The target was a DUF2190 family protein: MSAQASKTREGEVLPIVSPGASRGKSALIQGTAFTSDVIQGEALYIFCQSLIHLAEGNTVSDTDAPIDARGGCYLNANRGRQVSVKLLAGEEPATVWIHEVR

The starting nanobody, numbered sequentially along the chain, was: EVQLVESGGGLVQPGGSLRLSCAASDYISSFHGVGWYRQAPGKGREFVAAIFSSGRTGYADSVKGRFTISRDNSKNTVYLQMNSLRAEDTAVYYCAAIRYGNLFRYYWGQGTQVTVSS

Structure prediction before any mutation:
Amino acid sequence: MSAQASKTREGEVLPIVSPGASRGKSALIQGTAFTSDVIQGEALYIFCQSLIHLAEGNTVSDTDAPIDARGGCYLNANRGRQVSVKLLAGEEPATVWIHEVR
Amino acid sequence: EVQLVESGGGLVQPGGSLRLSCAASDYISSFHGVGWYRQAPGKGREFVAAIFSSGRTGYADSVKGRFTISRDNSKNTVYLQMNSLRAEDTAVYYCAAIRYGNLFRYYWGQGTQVTVSS
């Protein structure tokens, strides 16, 4: 395995490690939630310029884990489950990317 | 095992201020983020504020502009400065931390009571 830098369409540099299969991409706005596709592996890579709340399952609230994924965030995940995300209050709209880790 | 110990709670008049502290038994910089949650009697736990290893901060709308989270890595401590306190801020405040790569495991403190009453 080798790690490599890559860029998104917006010109942002991804972490050295190549992301695996996509489990979702969404343009988040305040007050809305996005739920990933079903997770097939055991770890996720999540990228978002804005701070987010993240929960396992198909719902997420302001009580769920606050995550800073601007530089990318690697998280353990459970096969067969989903994760849901929403912006923290006051955060600018931003796209979230959710990928499995190779 | 990581230990988090909250302190600084108490009784305060509306409009008053308190500063909560959360001392960690491990380097505070080793966590993805450290935050504060609160729980009033008969209610669910509510996110209050978080500070991340990046230095970024986030706040619940109900406290934005009144509360400030900060950290001092040399003291392994995270602070919550609470100003302009209101009766609805009455709750047990819990410090919580999440370590890198651990989506579903929080480390929790014991809680400290904050009571805002005239």

All structures and binding outcomes here were computed, not measured.

In silico, the first round's variant, H32A, F52Y, R56F and Y106A, fell far below the starting design in affinity. The mutations removed side chains that had hydrogen-bonded to the target backbone at D68, Q49 and A65, along with binder R56's salt bridges to target D68 and E91. The variant could not be placed reliably, leaving its contacts unknown.

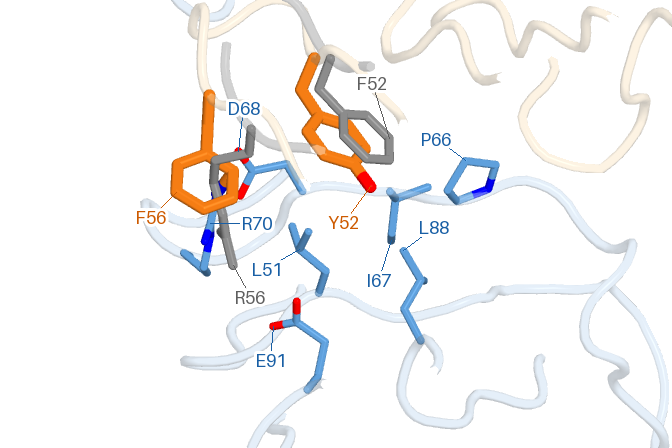
F52Y and R56F near target L51, P66, D68 and E91, with old side chains gray, new ones orange and target residues blue. The close-ups each come from a single predicted structure, whose polar contacts are dashed; the text goes by what most predictions agree on, which may be fewer bonds.

With Y100P and F104L in CDR3, the complex was predicted to form more readily, and this variant became the incumbent. Binder position 100 made no lasting contact either way. Position 104 traded target E56 for L54, A55 and L75, while binder L103 gained target I67 and C73. Leucine plausibly suited this hydrophobic patch, though proline may also have shaped the loop.

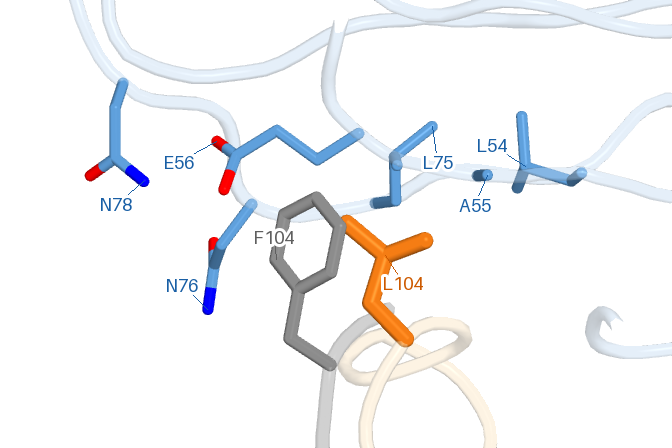
F104L beside target L54, A55, E56 and L75.

F52H and L104V were worth a look because they severely impaired modelled binding. Binder F52, in CDR2, had covered target L51, P66, I67 and D68. No dependable complex emerged, but polar histidine and shorter valine may each have weakened a hydrophobic contact.

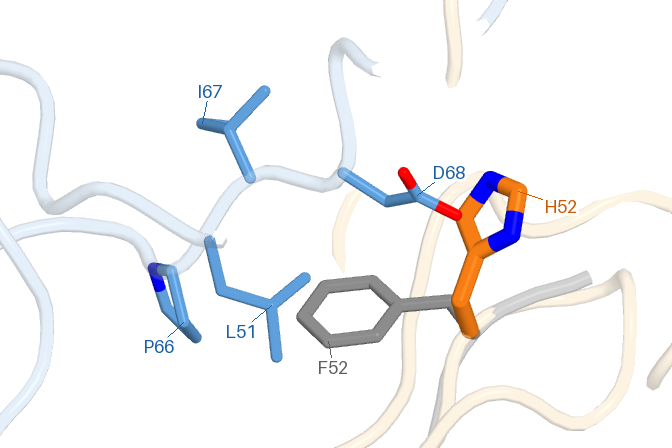
F52H, laid onto the earlier design's pose, with target L51, P66, I67 and D68.

With H32Y and L104W in place, predicted binding fell steeply. In CDR1, tyrosine kept histidine's contacts and added target C73. Tryptophan added target E56, V83 and a hydrogen bond to the N76 backbone, while binder L103 lost target L54. The extra bulk may have displaced that neighbor.

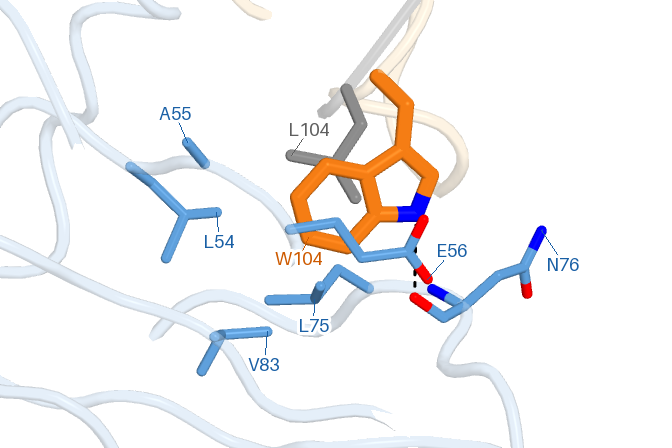
L104W among target L54, E56, L75, N76 and V83.

Against the target, the G58L variant was computed to perform far worse than the incumbent. This CDR2 glycine had only grazed target L51 and L88. Leucine lay against target P66 and L88, but the binder's framework paid: Y37 lost target T63 and D64, and F47 lost target H53. The larger side chain probably wedged the surfaces apart.

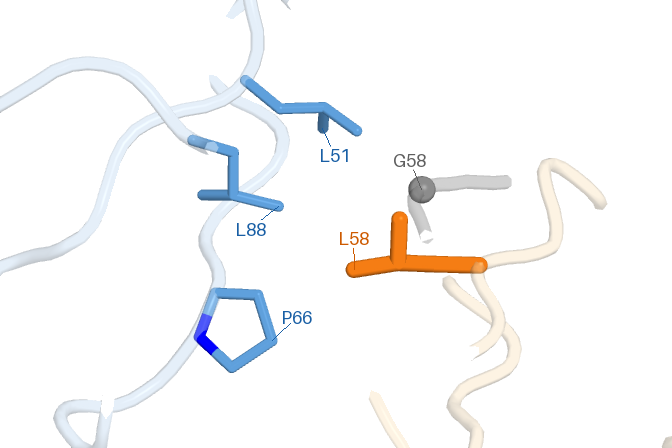
G58L with target L51, P66 and L88.

For F52L with R56L, modelled affinity declined sharply, and no trustworthy binding geometry was found. Leucine could not reproduce binder R56's salt bridges or its hydrogen bond to target Q49, a plausible cost, though inseparable from losing the ring at binder position 52.

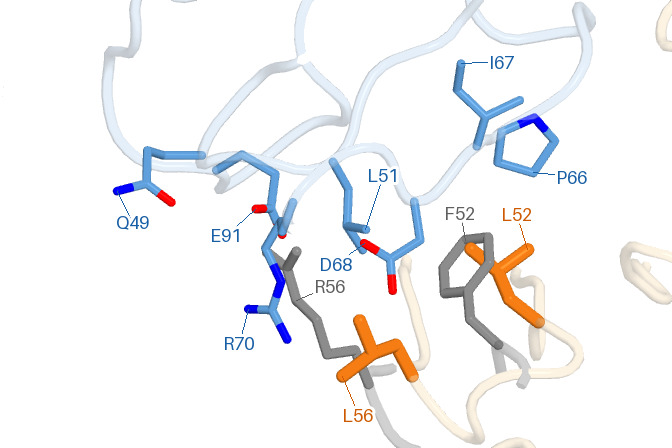
R56L and F52L near target Q49, L51, D68 and E91.

Given H32Y, R56W, Y59L and L103M, the complex was expected to form far less readily. Binder Y59 had merely brushed target A89, whereas binder R56 supplied salt bridges and L103 lay against target L54, I67, C73 and L75. With the variant's placement uncertain, no single mutation could be blamed.

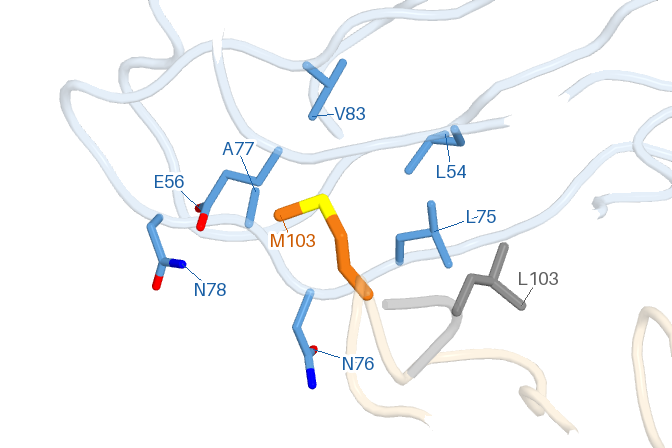
L103M near target L54, E56, L75 and V83.

The round combining S54V, T57W, G101L and L104I was notable for greatly weakening predicted binding. Valine forfeited serine's hydrogen bond to target D68, and tryptophan still only skimmed target L51. Binder L101 gained target Y74, but I104 left the hydrophobic patch for target E56. The losses apparently outweighed the gain.

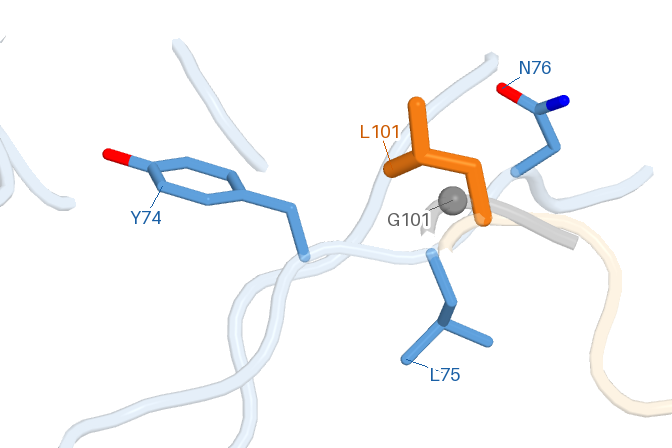
G101L alongside target Y74, L75 and N76.

With Y106R in place, computed binding rose markedly, giving a new incumbent. This CDR3 tyrosine had hydrogen-bonded to the backbone of target D64 and A65. Arginine bonded instead to the backbone of target T63 and rested against D64 and A65. Its positive charge may have suited this acidic loop, although no salt bridge appeared.

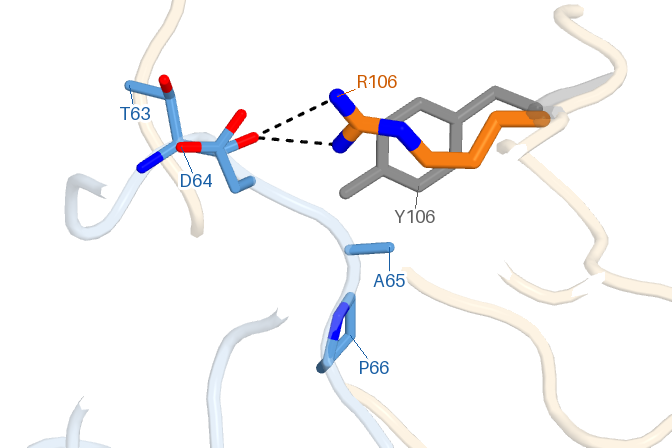
Y106R beside target T63, D64, A65 and P66.

The R56W and L103I variant performed far worse than that incumbent in the predictions. Tryptophan lay against target S50, L51, D68 and R70, but without arginine's salt bridges or hydrogen bond. Isoleucine lost target L54, and binder L104 lost target L54 and A55. Either set of losses could have mattered.

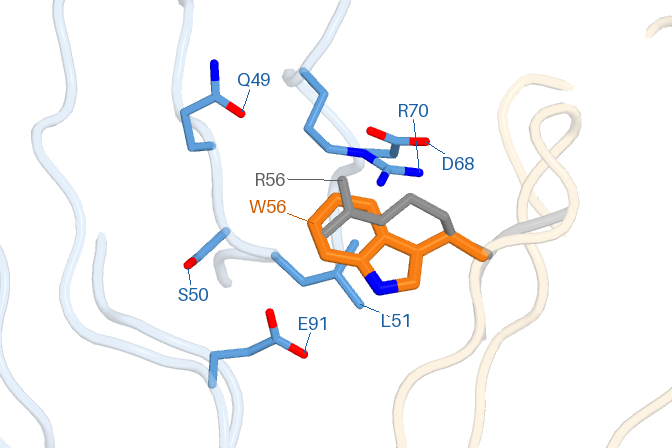
R56W among target S50, L51, D68, R70 and E91.

In silico, F52L, T57V, G58S and L104I together lowered affinity substantially. Binder L52 lost target P66, and I104 lost target L54 and A55. Valine remained peripheral, while serine picked up target L88. Thinner coverage of both hydrophobic surfaces seemed the likeliest explanation.

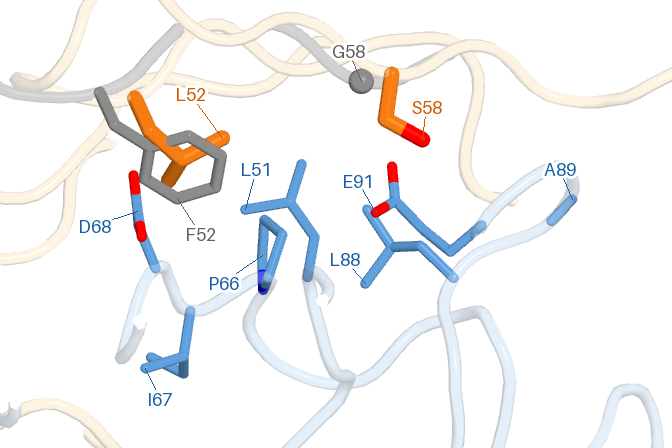
F52L and G58S near target L51, P66, I67 and L88.

When the binder carried G101L alone, the complex was predicted to form about as readily, so the incumbent stayed. Glycine had made backbone-to-backbone hydrogen bonds with target Y74 and N76. Leucine kept the latter and replaced the former with side-chain packing, apparently an even trade.

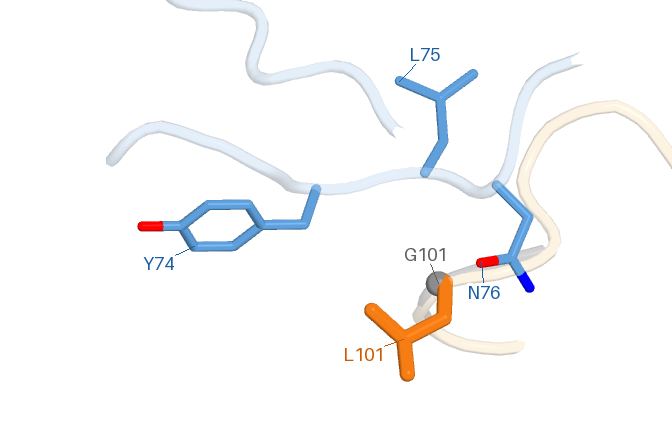
G101L with target Y74, L75 and N76.

F52L, S54R, G101M and L104H deserved a look because they impaired modelled binding. This time leucine retained phenylalanine's partners, and methionine lay along target Y74 and N76. However, arginine exchanged serine's bond to target D68 for one to the G72 backbone, and histidine lost target L54 and L75, perhaps being too polar for them.

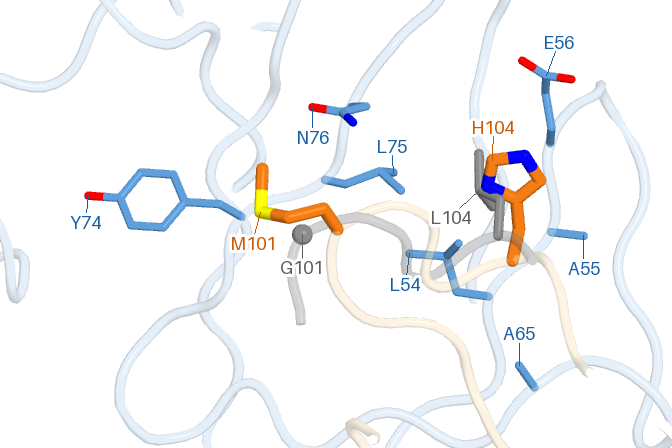
L104H and G101M near target L54, E56, Y74 and N76.

With G33A, F52M, I98L and G101L in place, predicted binding rose, and all four were carried forward. Alanine just reached target P66, methionine kept phenylalanine's partners, and binder L98 stayed on target A65. Binder L101 met target Y74 and added a hydrogen bond to N76. Binder L104 gained target V83 but lost A55, while binder L103 lost target L54 and C73. These mixed shifts did not clearly explain the gain, though G101L's neutrality alone suggested the other mutations contributed.

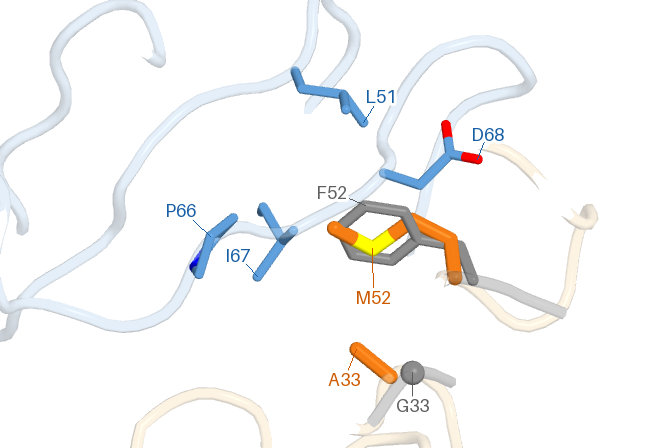
F52M and G33A beside target L51, P66, I67 and D68.

Against the target, the L98G, L103Y, L104W and R106I variant was computed to perform far worse than the new incumbent. Tyrosine recovered target L54 and C73, but glycine gave up target A65, tryptophan lost target L54 and V83, and isoleucine dropped the hydrogen bond to target T63. Removing the previously beneficial arginine probably contributed.

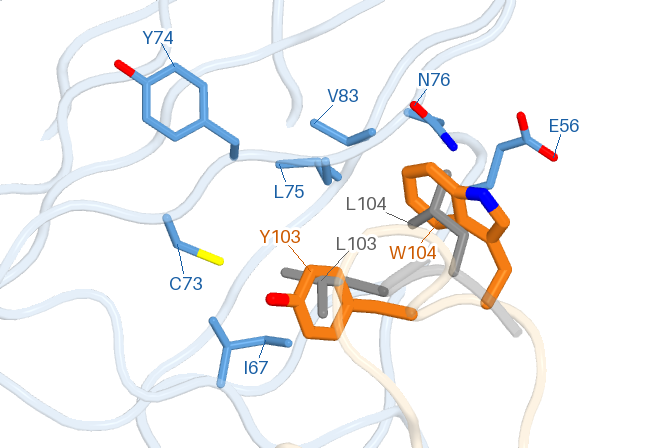
L104W and L103Y among target E56, I67, C73 and L75.

For H32N with R56N, modelled affinity declined steeply, and the variant had no convincing placement. Both original binder residues had held target D68, H32 by the aspartate's backbone and R56 by its charge. Short, neutral asparagines presumably could not reproduce that grip.

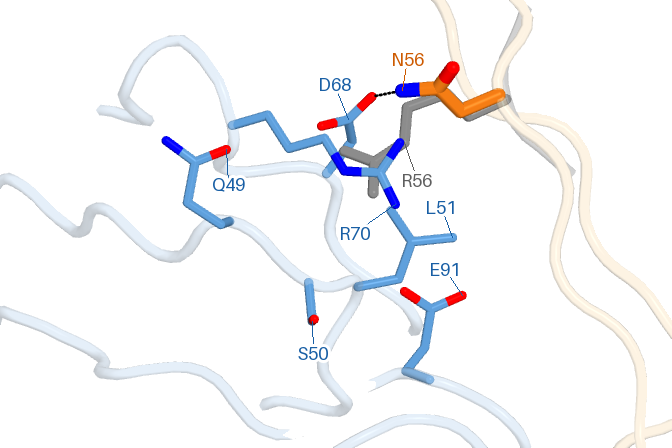
R56N near target Q49, D68, R70 and E91.

After A50R and L98W, the complex was expected to form less readily. Arginine kept target P66 and reached L88, while tryptophan spread from target A65 onto D64 and P66. Despite gains nearby, binder F47 lost target H53 and P66, and binder H32 lost its packing against target D68, suggesting crowding around this loop.

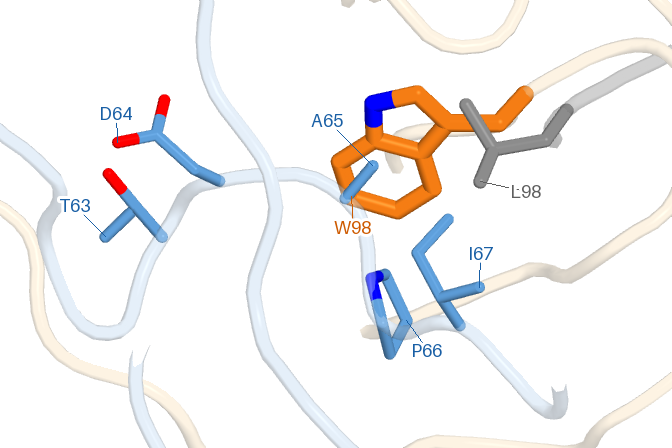
L98W beside target T63, D64, A65, P66 and I67.

L101I and L104F merited attention because they greatly reduced predicted binding. Isoleucine lost the packing against target Y74 and the hydrogen bonds to N76, perhaps because branching near the backbone hindered pairing. Phenylalanine kept leucine's partners and added target A55, but binder L103 lost target L75, so either mutation could have been responsible.

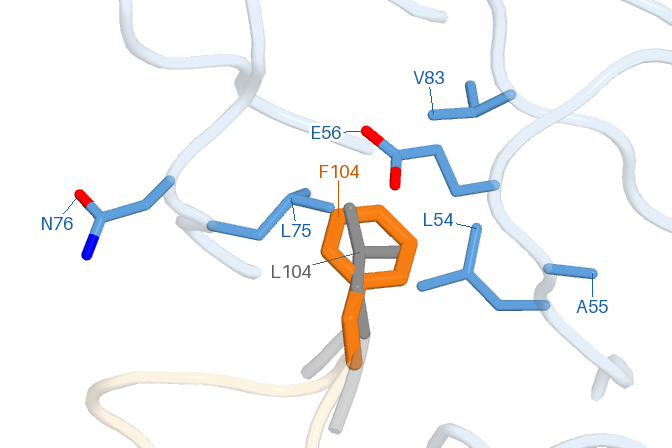
L104F among target L54, A55, E56, L75 and V83.

The best design, from round 14, carried G33A, F52M, I98L, Y100P, G101L, F104L and Y106R. Its interface was confidently modelled, and it was predicted to bind far better than the start: EVQLVESGGGLVQPGGSLRLSCAASDYISSFHAVGWYRQAPGKGREFVAAIMSSGRTGYADSVKGRFTISRDNSKNTVYLQMNSLRAEDTAVYYCAALRPLNLLRRYWGQGTQVTVSS

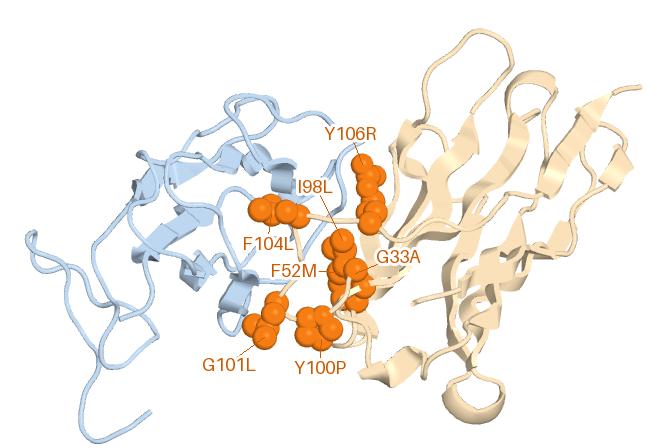
The whole final complex, target pale blue and binder pale orange, with side chains that differ from the start as orange spheres.

The predictions favored a polar grip on target D68 from binder H32, S54 and R56, with R56 also pairing with target E91. Beside it, they favored hydrophobic cover of target P66 by binder F47, a small A50, and methionine or phenylalanine at 52. In CDR3, they favored leucines at 103 and 104 around target L75, an aliphatic residue at 98 against target A65, and glycine or leucine at 101, backbone-paired with target N76. Arginine at binder 106, beside target T63 and D64, gave the only gain traceable to one mutation.

They disfavored leucine at binder 58 and every combination that replaced H32, S54, R56, L103 or L104, although those replacements were never isolated. Above all, they argued against bulk that reached new target residues at the expense of a neighbor's contacts.